# Fitting a minibinder to a TIGR02444 family protein

The binder covers a mostly helical patch of a TIGR02444 family protein, where leucines and aromatic rings lie among polar and charged side chains. It is 83 residues long and meets this surface with its second and third helices.

The target sequence: MSQHARLPLTLDQLWQFSLQYYSAREIKEACLHLQNHFHGNVNLLLMLKWLDEAKLTFAPQDWSKITQSLGNIESLLRDYRELRRKLKVHVSDSLYKETLHFELQLEKQQQTALVNCINSLTLTDCEHPHLVEQYCLQLGAERLVRIFIQPVSSQSHNL

The starting binder: DDDDEEEEEDEDEIEEIIDDLARATTSEDFKEFLAPALSFLKLFLESAKSKGKKTSKKRYRFVLKLVLELAELFLEHFEKRRQ

Backbone model:
Amino acid sequence: MSQHARLPLTLDQLWQFSLQYYSAREIKEACLHLQNHFHGNVNLLLMLKWLDEAKLTFAPQDWSKITQSLGNIESLLRDYRELRRKLKVHVSDSLYKETLHFELQLEKQQQTALVNCINSLTLTDCEHPHLVEQYCLQLGAERLVRIFIQPVSSQSHNL
Amino acid sequence: DDDDEEEEEDEDEIEEIIDDLARATTSEDFKEFLAPALSFLKLFLESAKSKGKKTSKKRYRFVLKLVLELAELFLEHFEKRRQ
């Protein structure tokens, strides 16, 4: 086990991991299911998967700090998505694509808040953290656990 | 008469929010959130105005109300971070 101080985790690291992980069709579908049926936060799930793959964990009492860090950005994203859906049938395809591009910027801001939160915590090495599993169980999304616990290298990409 | 002014009032209110956001900060928040949000609002408003000239007045009013809700949503979020 390493006892050396860690460099801070960065937004770019989480964002690049997220783009790669979310690109798989099965992962996208599971994330949308988590969001729409279990009220989960996809950016939080992505960060937890990133930590699982890095074999890092945090103390159980820190879960509340992490969920609090979703804060105003989570409510902003929720309200923004509702407005975007209302706009879809009233705006051109090109303007609608701009609403999707801006939504990605809001997702990036939510990931920034998560990274700042994680960097304020004490992270410890853990061979099998199971953070994504813990989150899915907190939401009642047991049926999604199998999809998210698979190692990233074993995931299928439709190329 | 009152109906004729409603779109202009909504347009002016959105422009005022854009101007308020533009004046509000020189801080780090400006580069990370505010600048992209401001650019998006300006683009969206100008696109809606252009399309409004070619659609029914009722549809244009509806779209403007949604753009106003969006501008207010960004303003509320930014003001919470400052206050």

All structures and binding outcomes here come from computation, not measurement. Each mutant is compared with the parent sequence, meaning the best design so far, and swaps are always in the binder.

## The contact with target H90

Does F62A, which removes a helix 3 ring resting on target H90, make a stronger binder than the parent sequence? Yes, it is predicted to be stronger, and the swap carries forward. Alanine still touches H90, and binder R59 gains a hydrogen bond to the backbone of target V89, though binder H77 loses target I73. The smaller side chain may let this end of the helix settle more comfortably.

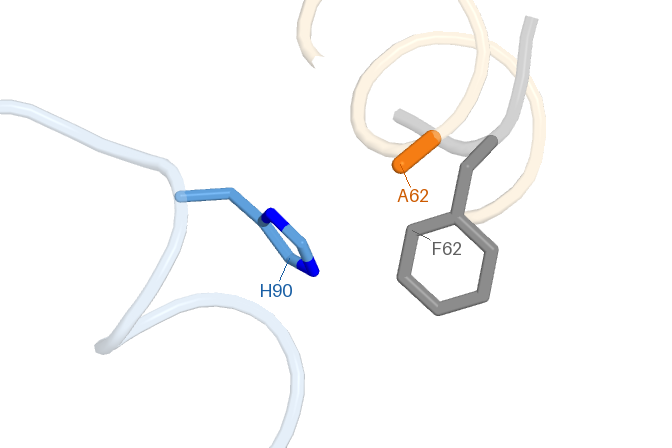
F62A beside target H90, with the old side chain in gray, the new one in orange and target residues in blue. Here and below, any dashes link polar atoms that lie close in one sampled model; the text follows the consensus of the predictions, so the two can differ.

## The hydrophobic face

E32S, F33Q and E69W replace residues that respectively graze target Q109, lie on target L76 and L106, and rest on target L83. True or false: together they change binding very little? False, as predicted binding deteriorates sharply and no reliable bound structure emerges. Tryptophan may crowd L83, but the three effects cannot be separated.

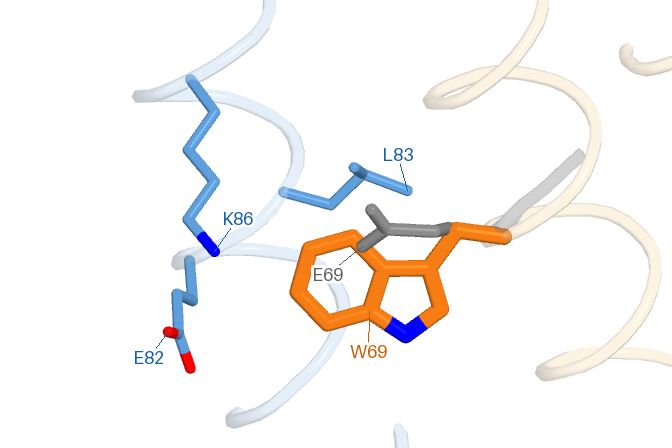
E69W with target E82, L83 and K86.

Would you keep a mutant combining F33W, F40V and L70A? The old residues cover target L76 and L106; Y80, T99 and F102; and Y80 and L83, respectively. Drop it, because modelled binding suffers badly, with no convincing placement on the target. Shrinking both residues that touch Y80 could hollow out the interface, although the tryptophan may contribute too.

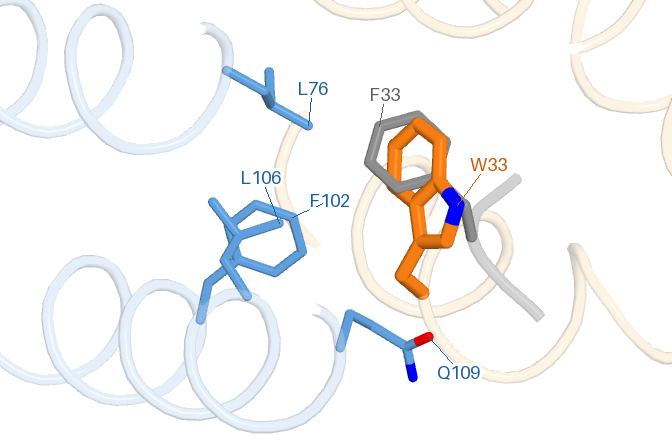
F33W with target L76, F102, L106 and Q109.

Would F33E, P36S and A62G impair recognition? In the parent sequence, F33 lies on target L76 and L106, P36 brushes target F102, and A62 meets target H90. They would, according to the prediction. E33 leaves the leucines for target Q109, S36 skims target F102 and Q105, and G62 has no lasting contact. Lost packing and a helix loosened by glycine are both plausible causes.

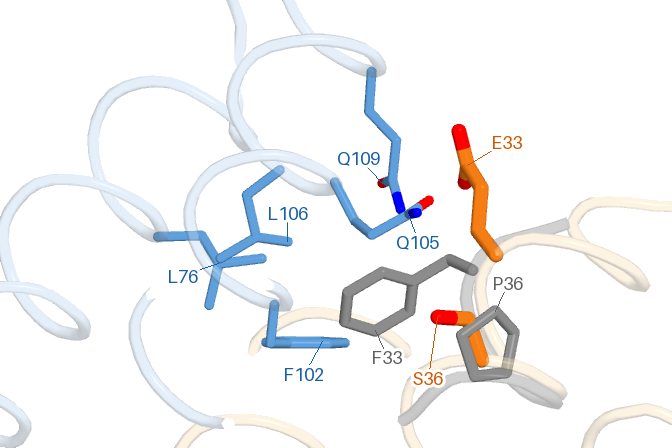
F33E and P36S with target L76, F102, Q105, L106 and Q109.

A37V, F40M and R81L alter an alanine on target F102, the ring on target Y80, T99 and F102, and an arginine grazing target N72. Is this mutant a stronger binder? No, it is computed to be weaker. V37 keeps F102 and binder P36 now leans on it, but M40 loses T99, L81 makes no stable contact, and binder F33 loses target L76. Methionine may fill the ring's space poorly, though it is not tested alone.

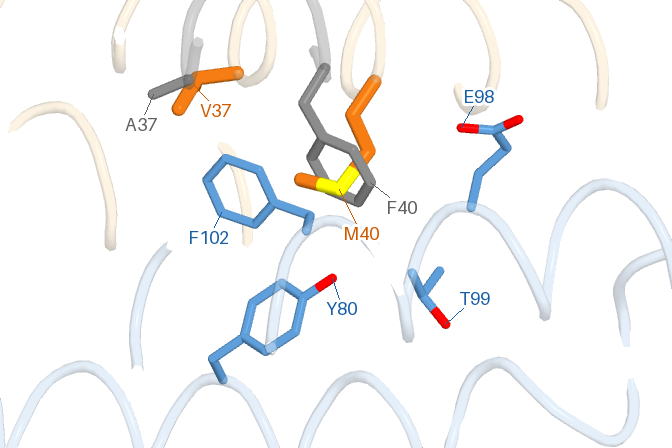
F40M and A37V with target Y80, E98, T99 and F102.

Is it true that F40W, enlarging that same ring against target Y80, T99 and F102, makes little difference? No, predicted binding deteriorates greatly, and the binder finds no dependable position. The site probably fits phenylalanine too closely to admit tryptophan's second ring.

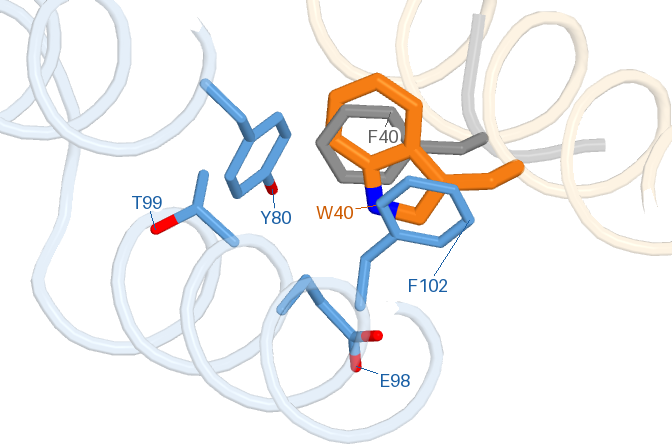
F40W with target Y80, E98, T99 and F102.

## The loop edge and target F102

R59L replaces the arginine that hydrogen-bonds to the backbone of target V89. Would you keep it or drop it? Drop it, since predicted binding falls steeply and the bound arrangement becomes uncertain. Leucine's side chain cannot donate a hydrogen bond, and this edge may prefer something long and polar.

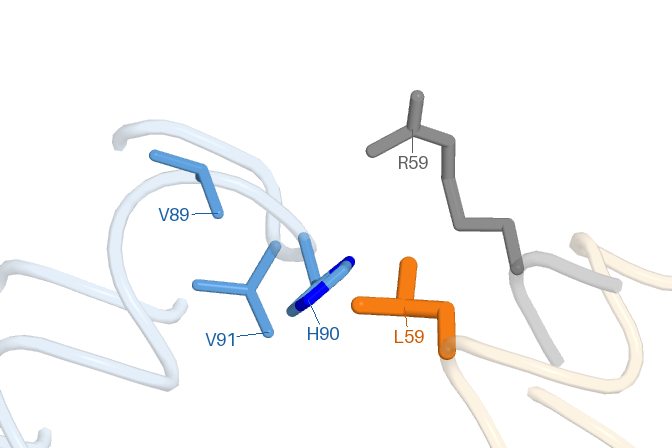
R59L, laid onto the parent sequence's pose, with target V89, H90 and V91.

Would A37R, A62R and F74H harm recognition? The alanines touch target F102 and H90, respectively, while F74 sits on target L76 and F102. Yes, modelled recognition is severely impaired, leaving no trustworthy complex. Two long, charged side chains replace methyl groups and a polar ring enters a greasy site, so there are several suspects.

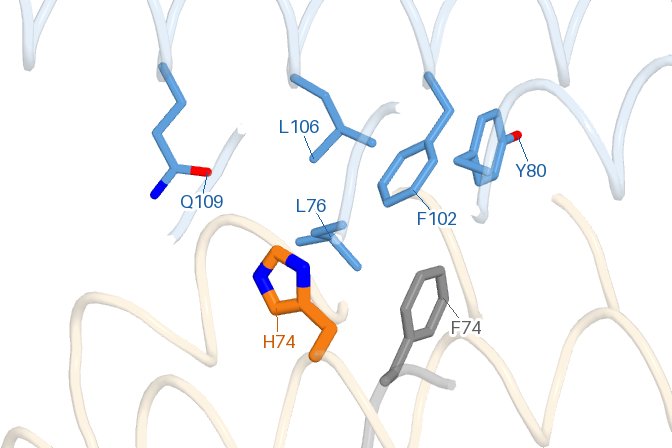
F74H with target L76, Y80, F102, L106 and Q109.

Does A37L, putting more hydrophobic bulk where alanine meets target F102, strengthen binding? No, the prediction is far weaker, with no well-defined binding mode. Helix 2 probably runs too close to that ring for a large side chain, which also fits the poor showing of the mutants containing valine or arginine here.

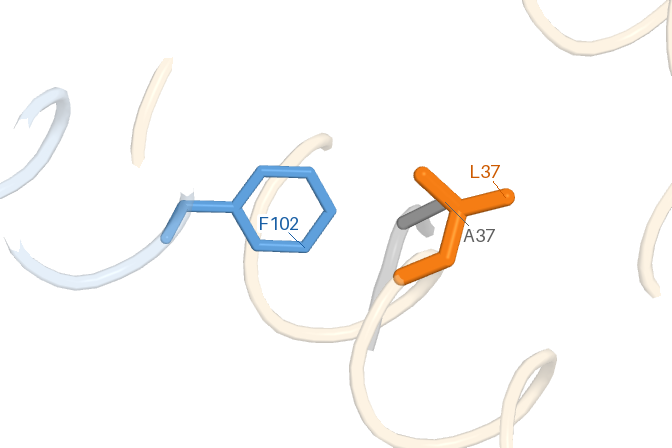
A37L with target F102.

## Around the rim

True or false: F33N, which takes the ring away from target L76 and L106, changes binding very little? True, computed binding is about the same, and the parent sequence stays. N33 only brushes target Q109, and binder R59 loses its hydrogen bond. F33 therefore seems dispensable, so losing that ring is unlikely to explain the earlier combined mutants by itself.

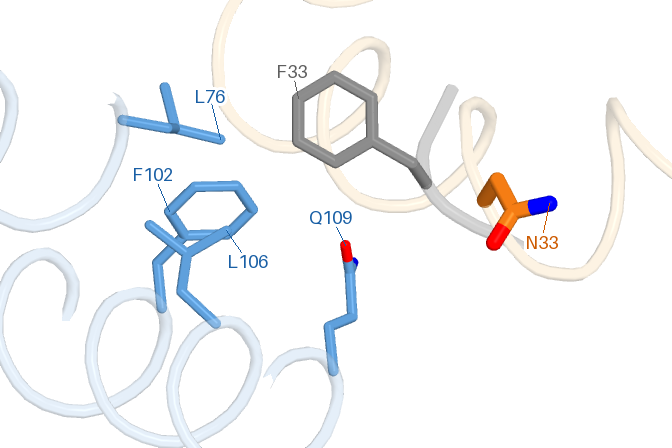
F33N with target L76, F102, L106 and Q109.

Would you keep R59Q, a neutral but polar replacement for the arginine bonded to target V89's backbone? Drop it, as predicted binding suffers, though less than with leucine. Q59 merely grazes target H90. Arginine's reach or charge may matter, since the hydrogen bond itself vanishes in F33N at no evident cost.

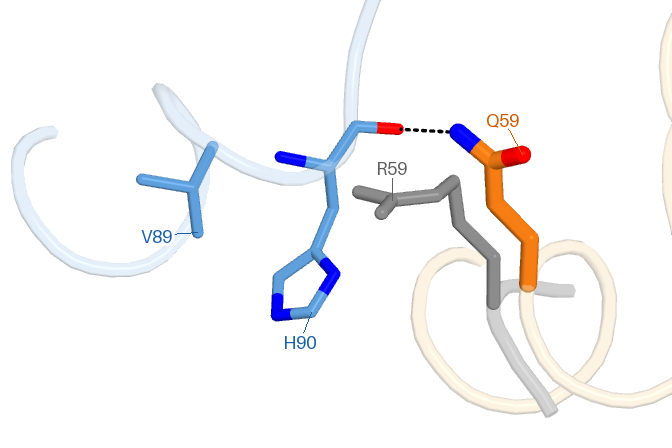
R59Q with target V89 and H90.

Would R81Y, at a position that only skims target N72, impair recognition? No, modelled recognition holds steady, and the swap is not adopted. Tyrosine touches N72 just as lightly, suggesting that this position is too peripheral to matter much.

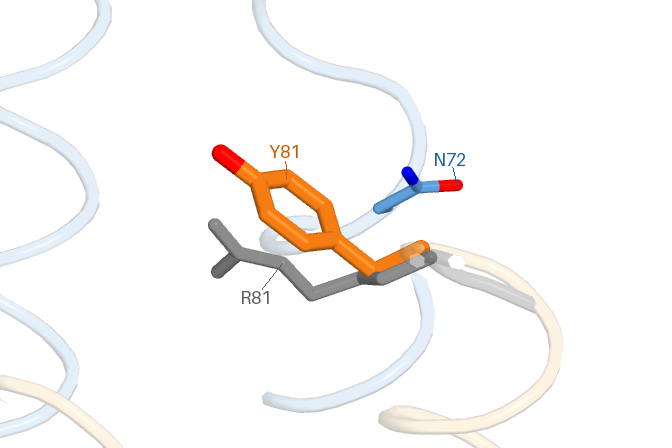
R81Y with target N72.

## Along the two contact helices

V63I, E69D and L73H change residues that lie, respectively, on target H90, on target L83, and across target L76, D79, Y80 and L83. Is the result a stronger binder? No, it is predicted to be much weaker and has no credible docked structure. Histidine could disrupt the leucine's broad packing, but the other swaps may share the blame.

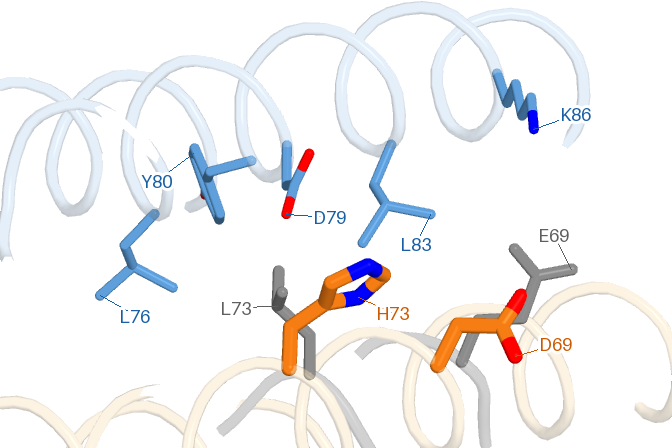
L73H and E69D with target L76, D79, Y80, L83 and K86.

L43R puts a positive charge in place of a leucine touching target L95 and E98. Is it true that binding hardly changes? No, computed binding deteriorates. Arginine forms a salt bridge with E98 but gives up L95. A charge pair that competes with water probably cannot repay the lost hydrophobic contact.

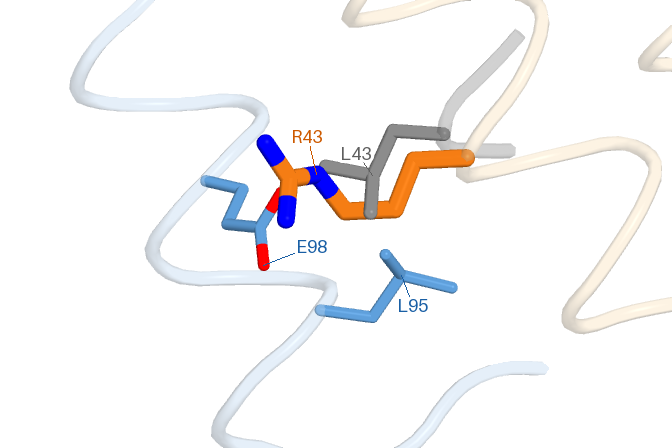
L43R with target L95 and E98.

Would you keep F74W, which expands the ring lying on target L76 and F102? Drop it, because predicted binding suffers heavily and the complex cannot be placed with confidence. As at binder position 40, being aromatic is apparently not enough, and the ring must also fit.

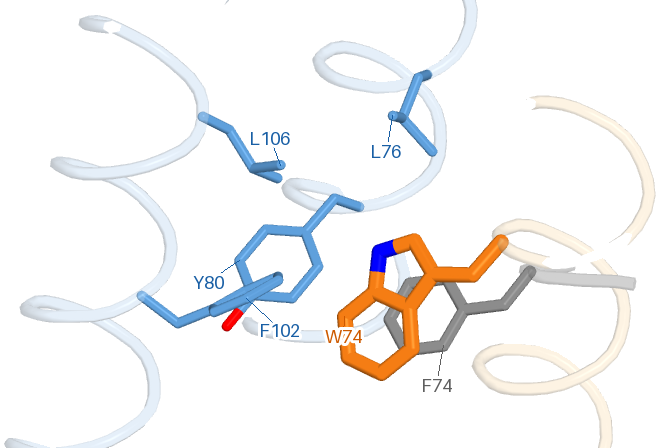
F74W with target L76, Y80, F102 and L106.

Would L70F, enlarging the leucine against target Y80 and L83, impair recognition? No, recognition is predicted to improve, and this mutant becomes the parent sequence. F70 keeps both contacts and reaches target L87, apparently filling spare room. Binder P36, F44 and H77 gain packing on target F102, E98 and I73, respectively, while binder R59 loses its hydrogen bond.

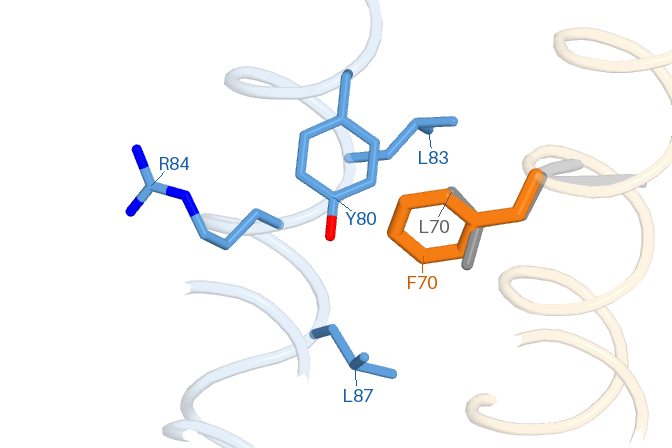
L70F with target Y80, L83, R84 and L87.

## The ends of the interface

Do K51E, G52A and L66V give a stronger binder? K51 and G52 have no consistent target contact, while L66 lies on target K86 and L87. No, modelled binding is weaker. E51 hydrogen-bonds to target S92, A52 stays clear, and V66 keeps only L87. Elsewhere, binder E69 forms a salt bridge with target K86, and binder S47 and L73 gain target L95 and L83, while binder H77 loses target I73. Valine's shorter reach and poorer fit to a helix may outweigh the gains, but no mutant isolates it.

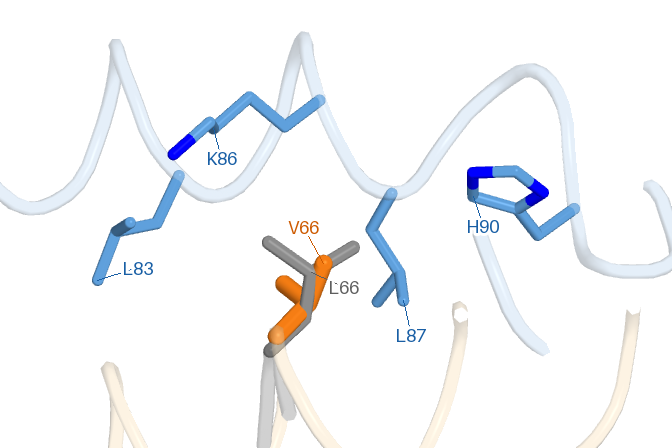
L66V with target L83, K86, L87 and H90.

S47A, K51E and H77Y replace a serine brushing target L95, a lysine without a lasting contact, and a histidine on target N72, I73 and L76. True or false: binding changes very little? False, as predicted binding improves, and all three swaps are kept. A47 still brushes L95, E51 stays off the target, and Y77 has the histidine's partners, so the contacts do not explain the gain. Alanine may steady the helix or tyrosine may cover more surface, but no single swap can claim the credit.

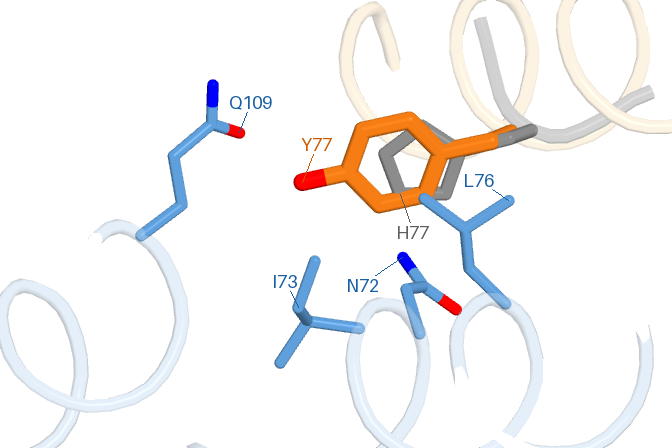
H77Y with target N72, I73, L76 and Q109.

## What this surface asks of a binder

The best design carries S47A, K51E, F62A, L70F and H77Y. It is predicted to bind far better than the starting binder, and its modelled interface is a confident one.

Its sequence: DDDDEEEEEDEDEIEEIIDDLARATTSEDFKEFLAPALSFLKLFLEAAKSEGKKTSKKRYRAVLKLVLEFAELFLEYFEKRRQ

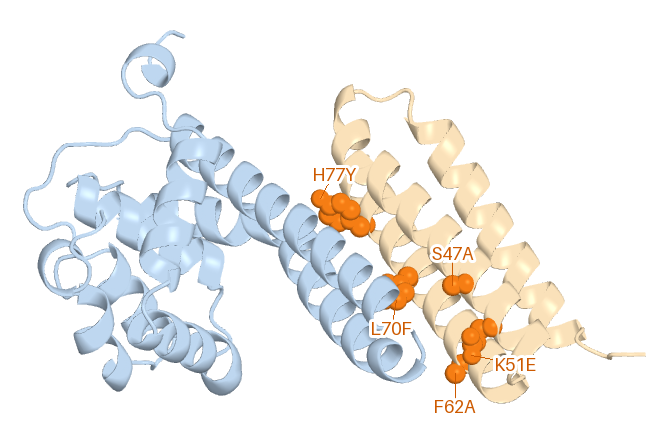
The final complex, with the target in pale blue, the binder in pale orange and side chains that differ from the start as orange spheres.

The predictions favor a closely fitted hydrophobic center, with binder phenylalanines at 40, 70 and 74 gathered around target Y80 and reaching target L76, L83, L87 and F102. Binder F44, never varied, covers target L87, L95, E98 and T99. Leucine is preferred to arginine at binder position 43, and leucines at 66 and 73 look worth retaining, though they change only alongside other swaps.

On the binder, the predictions also favor alanine at 37 and 62, facing target F102 and H90, and arginine at 59. Tyrosine at 77 belongs to a favorable combination, while 33 tolerates asparagine and 81 tolerates tyrosine. They argue against tryptophan at 40 or 74, bulk at 37, and trading hydrophobic packing for a salt bridge at 43.